# Design review: a nanobody against a DUF402 domain-containing protein

The target is a DUF402 domain-containing protein from Actinomycetota, and the chain modelled here may be only one domain of it: MASETVRVVYTKYDGSAHRDYPARRLNEDDLGIWVGVTRGTTSVYHGQPSVEQIPFVLLIPHRAWWTGMFNPPPRTSEVYCDITTPARWEGDTVHIIDLDLDVSRRRDSGLIELRDEDEFEDHRVRFGYPDELVTEARAASRRLLVALGDGTEPFASAYREWLSTVAG

The binder is a nanobody, numbered sequentially along the chain shown rather than by an antibody scheme, and it starts as: QVQLQESGGGLVQPGGSLRLSCAASGSTSSINKRGWYRQAPGKQREQVATILRPGLTFYADSVKGRFTISRDNAKNTVYLQMNSLKPEDTAVYYCNALQPLSGGGSENSWGQGTQVTVSS

The predicted pose of the binder on its target:
Amino acid sequence: MASETVRVVYTKYDGSAHRDYPARRLNEDDLGIWVGVTRGTTSVYHGQPSVEQIPFVLLIPHRAWWTGMFNPPPRTSEVYCDITTPARWEGDTVHIIDLDLDVSRRRDSGLIELRDEDEFEDHRVRFGYPDELVTEARAASRRLLVALGDGTEPFASAYREWLSTVAG
Amino acid sequence: QVQLQESGGGLVQPGGSLRLSCAASGSTSSINKRGWYRQAPGKQREQVATILRPGLTFYADSVKGRFTISRDNAKNTVYLQMNSLKPEDTAVYYCNALQPLSGGGSENSWGQGTQVTVSS
């Protein structure tokens, strides 16, 4: 049963709140489910509500260990991928566990960076990340470091159709 | 405060089965991860099986295919079904829960342990 509105919920591994916001279902394809967040949406970050000033699109893959955020100007990160557990749907709510690492592409330079390796290592020890989870997280980050810049879809161009829907 | 109580350990022959239970009480609503660890004499405690709130599970390579973690949320209880038991599974089994604290940080809670002995 497809609803136009979904709730996107990220937690950290220990269950602490990370991100929580409503989004509009845009499309579903072989990669995953595309959702859009418009200007004026109230989102919660680490328990703190704020109003989104810049719209974005999120790809929630069916089976991958990441989610992909695609941003219009003036956001400097054109593509921002969080390394996560595979998404789990409960009705119209998607639950995603953030695993600290992120891979992004800058709009101005095309620079692709992996970030927060120190946070990942700290949480790996403190929270007791299972070995399989660590292996999958690291593999996803390595794959994204290549994929964001080598013409692999959806990072090359496919996201633009959906981004235009929320930006304009 | 979360209190964890294991049960179901015992002596079993190789190839046999046991089911461990871990009941949680106290402030349990924020628990995000439940798991089973084991410690054999002279060895470090090792992770055996994990279940996360959304239902995702992980297993140590040594038990994959033989052990199954499951939960009953109504009873605040997590189970470990152990099949095809081997002498190398002999250990004290501990259940564990991880939850965030309201002031920041997180807390690991541990049970007292239950002995599993696999021998003929």

Every structure here is modelled, and every outcome is a computed shift in binding that nobody has measured.

The site on the target has three parts. A loop, K12 to S16, offers Y13 and the acidic D14. A strand surface presents R88, E90, H95 and I97, with T85 and P86 close by. A third patch combines W65, P130 and L133 with the acidic E132.

In the starting model, the binder's CDR1 meets the loop: N32 hydrogen-bonds to the backbone of Y13, and K33 rests against the same residue. CDR2 crosses the strands, with P54 on R88 and I97, L56 on T85, and L52 between Y13 and I97. F58 fills the third patch, where K64 forms a salt bridge with E132 and Q47 hydrogen-bonds to the backbone of G128. From CDR3, L98 covers Y13, D14 and F127, while P100 and S106 sit by D14.

## Round 1: L56F/F58D/L98F

This round changes L56F/F58D/L98F, and the variant ranks lower than the parent sequence, which stays. In the parent, L56 touches T85, F58 fills the patch around W65 and L133, and L98 covers Y13 and F127. The variant has no reliable modelled placement, so its new contacts cannot be read. F58D probably hurts, since it puts a negative charge near E132, but the three changes are not separated.

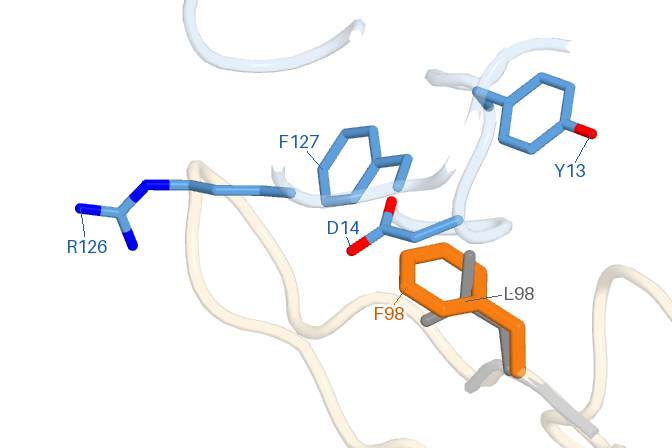
Close-up of L98F, old side chain gray and new one orange, laid onto the parent's pose beside target residues Y13, D14, R126 and F127 in blue. Only one of the repeated predictions is pictured each time, with dashes for its possible hydrogen bonds; a bond that most other predictions lack is treated as absent in the text.

## Round 2: S30N/F58L

With S30N/F58L, computed binding stays level, and the parent sequence is kept. The binder settles into a different pose. N30 now lies against the target's Y45, whereas S30 only grazed D14. L58 has no lasting contact, although F58 had touched W65, P130, E132 and L133. Because the whole pose moves, this result says little about leucine in the original pocket.

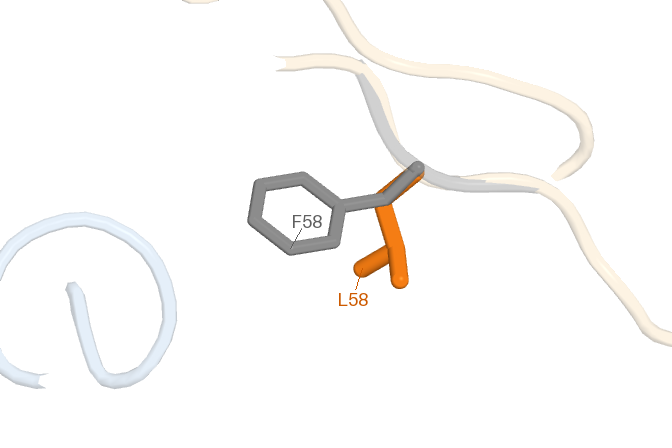
Close-up of F58L, with the old binder laid onto the new pose and no target residue close enough to be drawn.

## Round 3: P54F/L56Y/T57H

P54F/L56Y/T57H ranks higher, and all three changes enter the parent sequence. F54 reaches R88, E90 and H95, where P54 had touched R88 and I97. Y56 keeps T85 and adds P86, R88 and I97, with hydrogen bonds to T85 and to the backbone of P86. H57, like T57, makes no steady contact. N108 also gains a hydrogen bond to the backbone of R126, while L52 loses I97. The larger aromatic surface across the strands likely helps, though the changes share the credit.

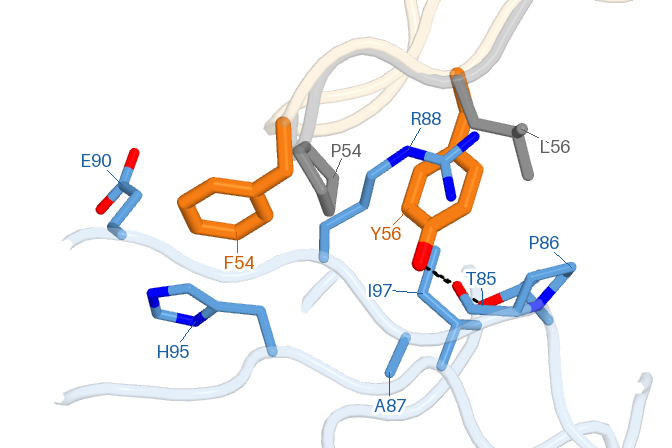
Close-up of P54F and L56Y beside target residues T85, P86, A87, R88, E90, H95 and I97.

## Round 4: L52I

L52I alone leaves the ranking essentially unchanged, so L52 stays in the parent sequence. L52 lies on Y13; I52 does the same and also touches I97. Both side chains are greasy and similar in size, which probably explains why the exchange matters so little.

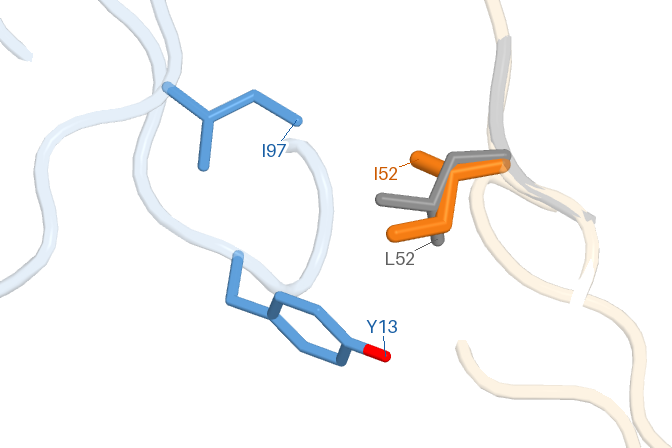
Close-up of L52I beside target residues Y13 and I97.

## Round 5: F58H/P100Y/S106K

The combination F58H/P100Y/S106K ranks far lower, and none of it is kept. The parent has F58 in the W65 and L133 patch, P100 against D14, G15 and S16, and S106 against D14. The variant's placement is too uncertain to show what replaces these contacts. K106 would bring a positive charge near acidic D14, yet any benefit from that does not rescue the group. Which change does the damage is unresolved.

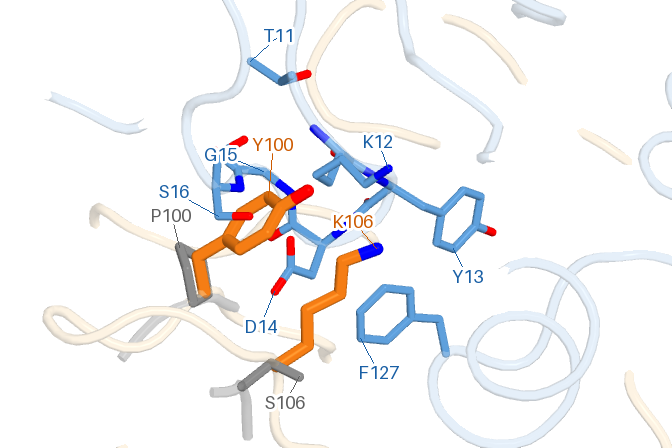
Close-up of P100Y and S106K laid onto the parent's pose, beside target residues T11, K12, Y13, D14, G15, S16 and F127.

## Round 6: N32R/Q99N/N108D

N32R/Q99N/N108D gives no clear change in rank, and the parent sequence is retained. The model adopts another pose. R32 gives up the Y13 backbone and forms salt bridges with D116 and E119; D108 pairs with R115 instead of the backbone of R126. N99 has no steady contact, and Q99 had only brushed D14. The new charge pairs may offset what the old pose supplied.

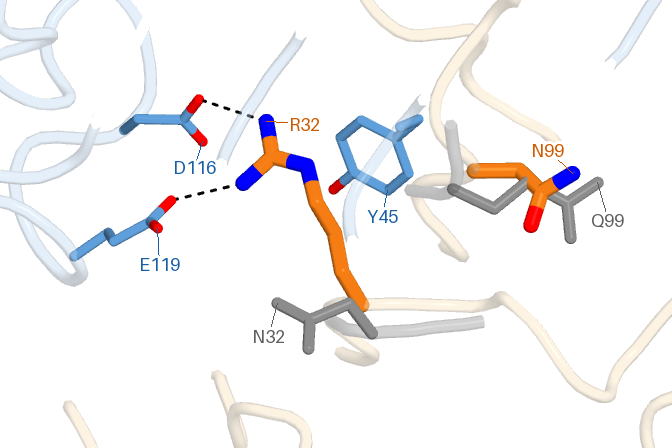
Close-up of N32R and Q99N, with the old binder laid onto the new pose, beside target residues Y45, D116 and E119.

## Round 7: Y56W/F58H/L98N

Y56W/F58H/L98N makes the modelled interface deteriorate sharply, and the parent sequence is unchanged. At stake are Y56's hydrogen bonds to T85 and the backbone of P86, F58's hold on the third patch, and L98's cover over Y13, D14 and F127. No trustworthy pose emerges for the variant. Tryptophan cannot reproduce tyrosine's hydroxyl, and asparagine is more polar than leucine, so either could contribute, as could F58H.

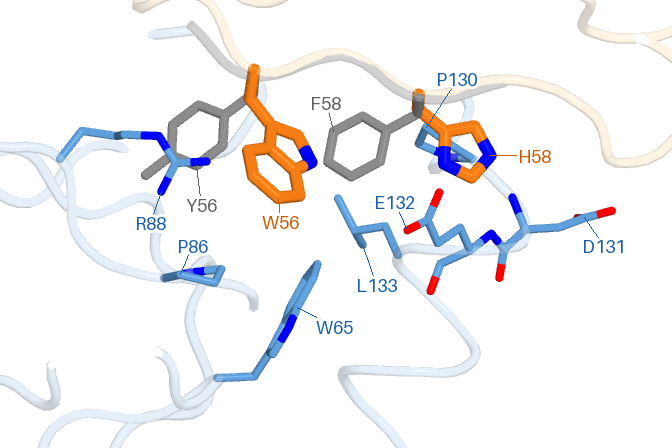
Close-up of Y56W and F58H laid onto the parent's pose, beside target residues W65, P86, R88, P130, D131, E132 and L133.

## Round 8: T50I/S106T

T50I/S106T ranks higher, and both changes join the parent sequence. I50 meets P130 just as T50 did, but with a greasier side chain. T106 now hydrogen-bonds to D14 and touches F127, where S106 had only lain against D14. The hydrogen bond from N108 to the backbone of R126 disappears. Better burial against P130 is a plausible contributor, but this pair cannot show which change matters.

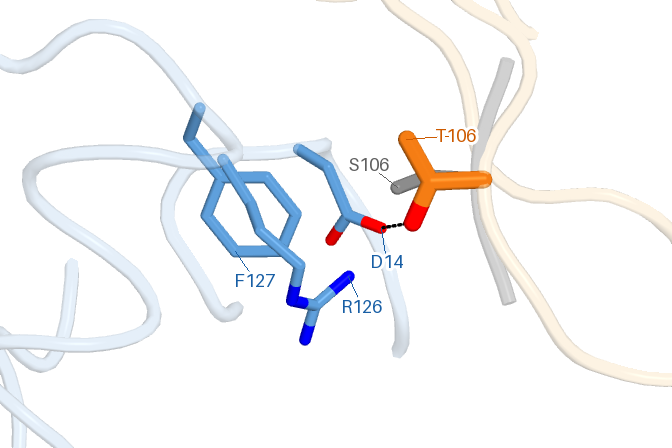
Close-up of S106T beside target residues D14, R126 and F127.

## Round 9: I50L/F54S/L98I

I50L/F54S/L98I ranks far lower, so the parent sequence carries on. Before the change, I50 covers P130, F54 spans R88, E90 and H95, and L98 sits over Y13, D14 and F127. The variant cannot be placed with confidence. F54S removes a large aromatic group and is a likely weak point, although the other two changes are not cleared.

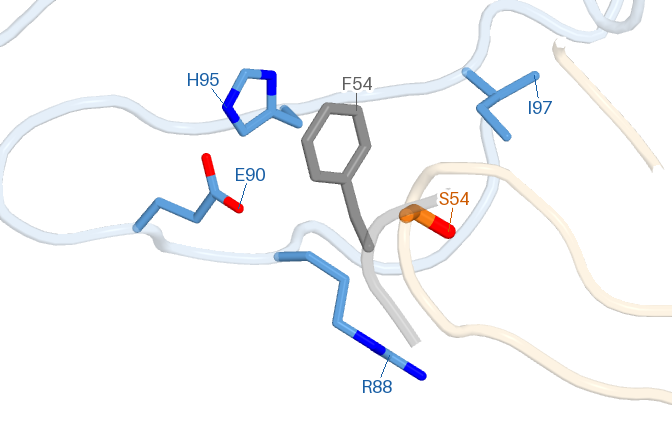
Close-up of F54S laid onto the parent's pose, beside target residues R88, E90, H95 and I97.

## Round 10: F58L/N108Q

For F58L/N108Q, computed binding goes down by a wide margin, and neither change is kept. F58 touches W65, P130, E132 and L133 in the parent, while N108 has no steady contact there. The variant's own pose is unreliable. Losing the aromatic ring at 58 is the likelier problem, but Q108 came with it.

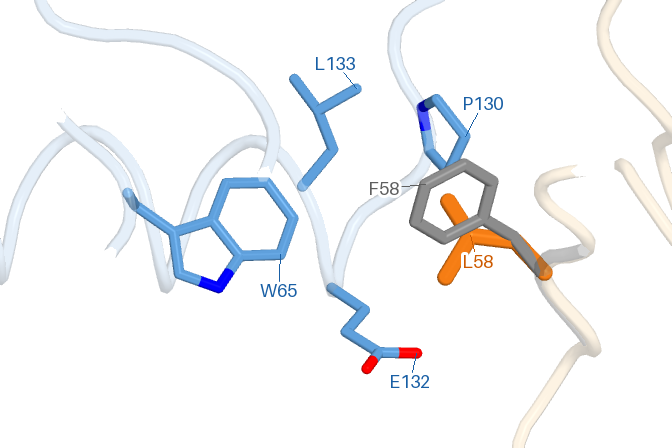
Close-up of F58L laid onto the parent's pose, beside target residues W65, P130, E132 and L133.

## Round 11: I50T/Y56L

I50T/Y56L ranks lower, and the parent sequence stands. T50 still touches P130. L56 keeps only T85, losing R88, I97 and both of Y56's hydrogen bonds, to T85 and to the backbone of P86. Leucine cannot make those side-chain hydrogen bonds, which probably contributes, alongside whatever I50T costs.

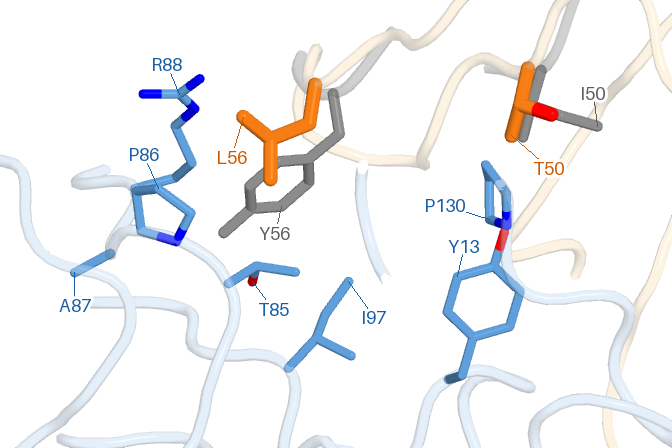
Close-up of I50T and Y56L beside target residues Y13, T85, P86, A87, R88, I97 and P130.

## Round 12: L52Q

L52Q, tested alone, ranks far lower, and L52 remains in the parent sequence. L52 lies against Y13, but the glutamine variant has no dependable pose from which to read a replacement contact. A polar side chain is probably a poor match for this greasy position, where isoleucine was tolerated.

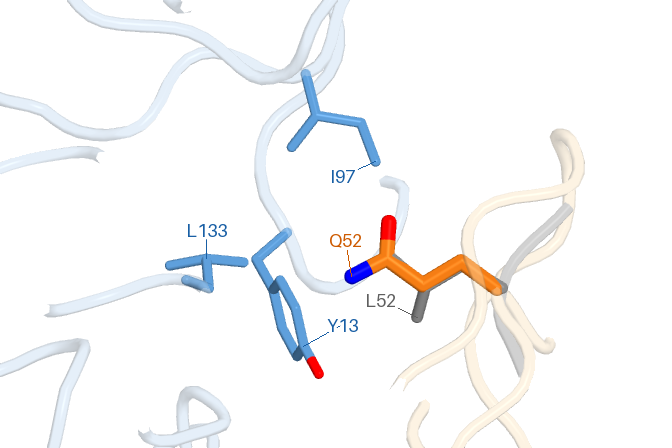
Close-up of L52Q laid onto the parent's pose, beside target residues Y13, I97 and L133.

## Round 13: G55E

The single change G55E improves the modelled interface, and E55 enters the parent sequence. Both G55 and E55 come only marginally near R88, so direct contacts do not explain the gain. Attraction between the new negative charge and R88's positive one is possible, but the model shows no salt bridge.

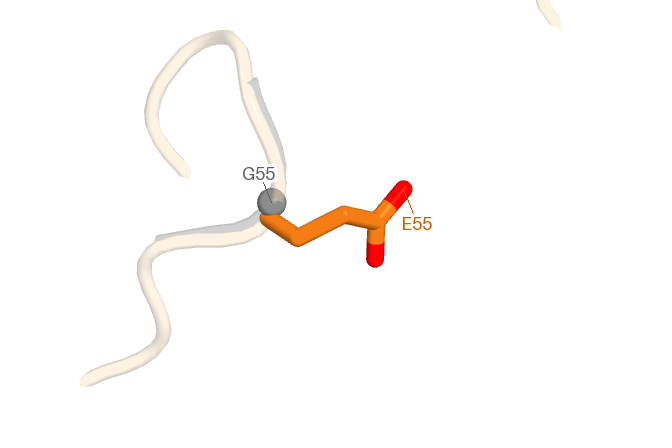
Close-up of G55E, with no target residue close enough to be drawn.

## Round 14: N32D

N32D alone ranks far lower, and the parent sequence keeps N32. D32 loses the hydrogen bond to the backbone of Y13 and the contact with D14, leaving only G15. Elsewhere, the hydrogen bond from F54's backbone to R88 is lost. A negative charge close to D14 is likely unfavorable.

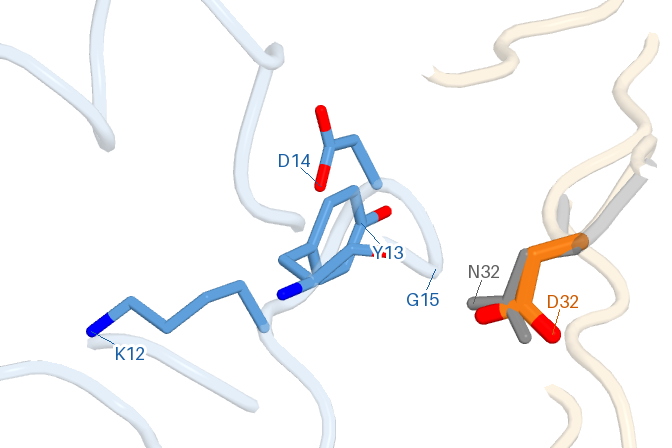
Close-up of N32D beside target residues K12, Y13, D14 and G15.

## Round 15: I50T

I50T, now on its own, ranks lower, so I50 stays in the parent sequence. I50 lightly touches Y13 and P130; T50 rests on P130 alone. The contact difference is small, but threonine's lower greasiness probably suits this spot less well.

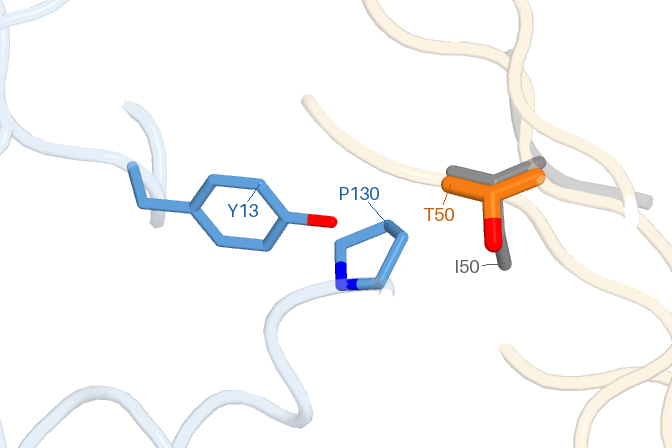
Close-up of I50T beside target residues Y13 and P130.

## Round 16: S30G/T106S/E107T

S30G/T106S/E107T ranks higher, and all three changes are carried forward. G30 comes near D14 and G15, which S30 did not. S106 keeps the hydrogen bond to D14 but gives up F127, and position 107 has no steady contact before or after. K33 gains a hydrogen bond to the backbone of F127, while N32 loses D14 and P100 loses G15. The mixed contacts do not reveal which change helps.

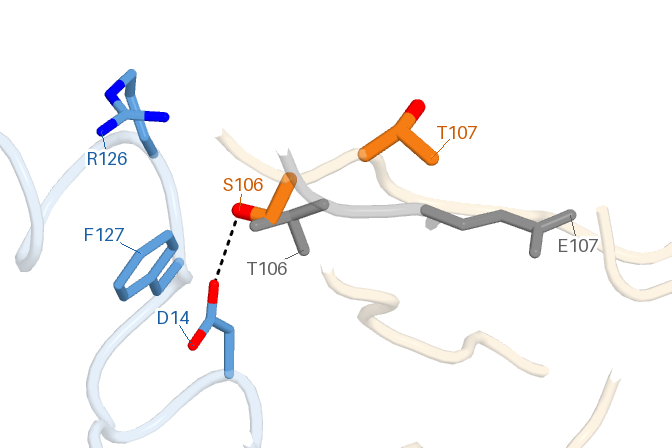
Close-up of T106S and E107T beside target residues D14, R126 and F127.

## Round 17: G30L/F58Y

G30L/F58Y ranks lower, and the parent sequence keeps G30 and F58. L30 loses G30's slight contact with D14 and G15. Y58 still touches W65, P130, E132 and L133, so the listed contacts show no loss there. Tyrosine's added hydroxyl may sit poorly in this patch, but the pair leaves that open.

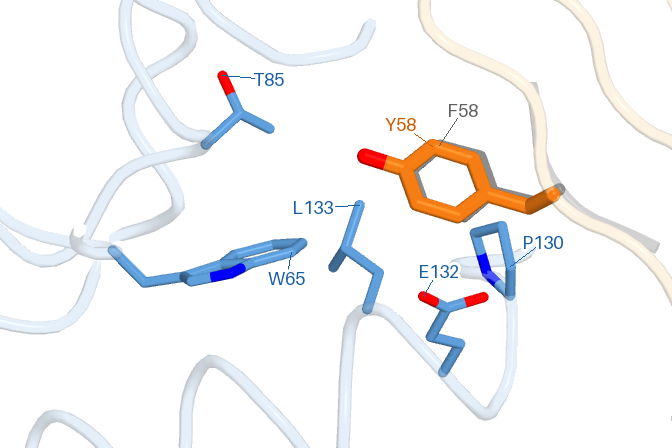
Close-up of F58Y beside target residues W65, T85, P130, E132 and L133.

## The final design

The best design is the parent sequence left by round 16, and it ranks far higher than the starting one: QVQLQESGGGLVQPGGSLRLSCAASGSTSGINKRGWYRQAPGKQREQVAIILRFEYHFYADSVKGRFTISRDNAKNTVYLQMNSLKPEDTAVYYCNALQPLSGGGSTNSWGQGTQVTVSS

It differs from the start by S30G, T50I, P54F, G55E, L56Y, T57H and E107T. Its predicted interface is confident.

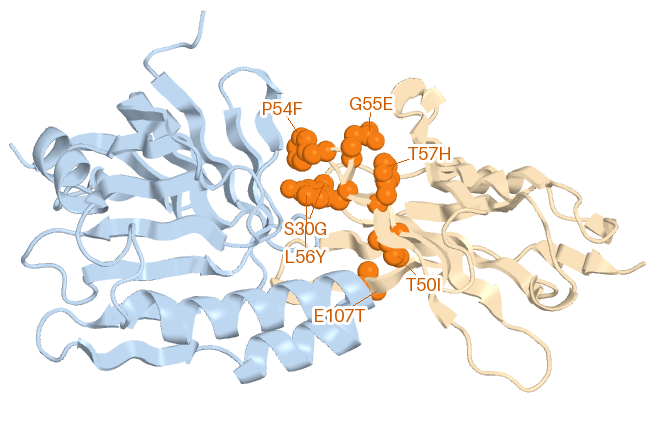
The whole final complex, target pale blue and binder pale orange, with side chains that differ from the start as orange spheres.

## What this target wants from a binder

The predictions favor a CDR2 that is broad, greasy and partly aromatic. Position 52 has the clearest evidence: leucine and isoleucine rank alike beside Y13, while glutamine fails badly. At 50, isoleucine beats threonine when tested alone. F54 and Y56 arrive together and cover the strands from T85 to H95; every later replacement of either belongs to a losing group, so keeping both is sensible, though their separate shares are unknown. E55 helps by itself, for reasons the contacts leave unclear.

F58 deserves protection in the W65, P130 and L133 patch. Aspartate, histidine, leucine and tyrosine never improve on it, though each was tried with other changes, and leucine once held level in a different pose. L98 likewise loses in every group that replaces it, without being isolated.

Near the loop, position 32 wants a neutral side chain that can hydrogen-bond to Y13's backbone. Avoid aspartate there, beside D14; arginine came level only in another pose and with other changes. At 106, a small hydroxyl side chain, serine or threonine, can hydrogen-bond to D14, and the evidence does not choose firmly between them. K33, Q47 and K64 were never varied, so their polar contacts with F127, G128 and E132 are reasonable to keep but untested.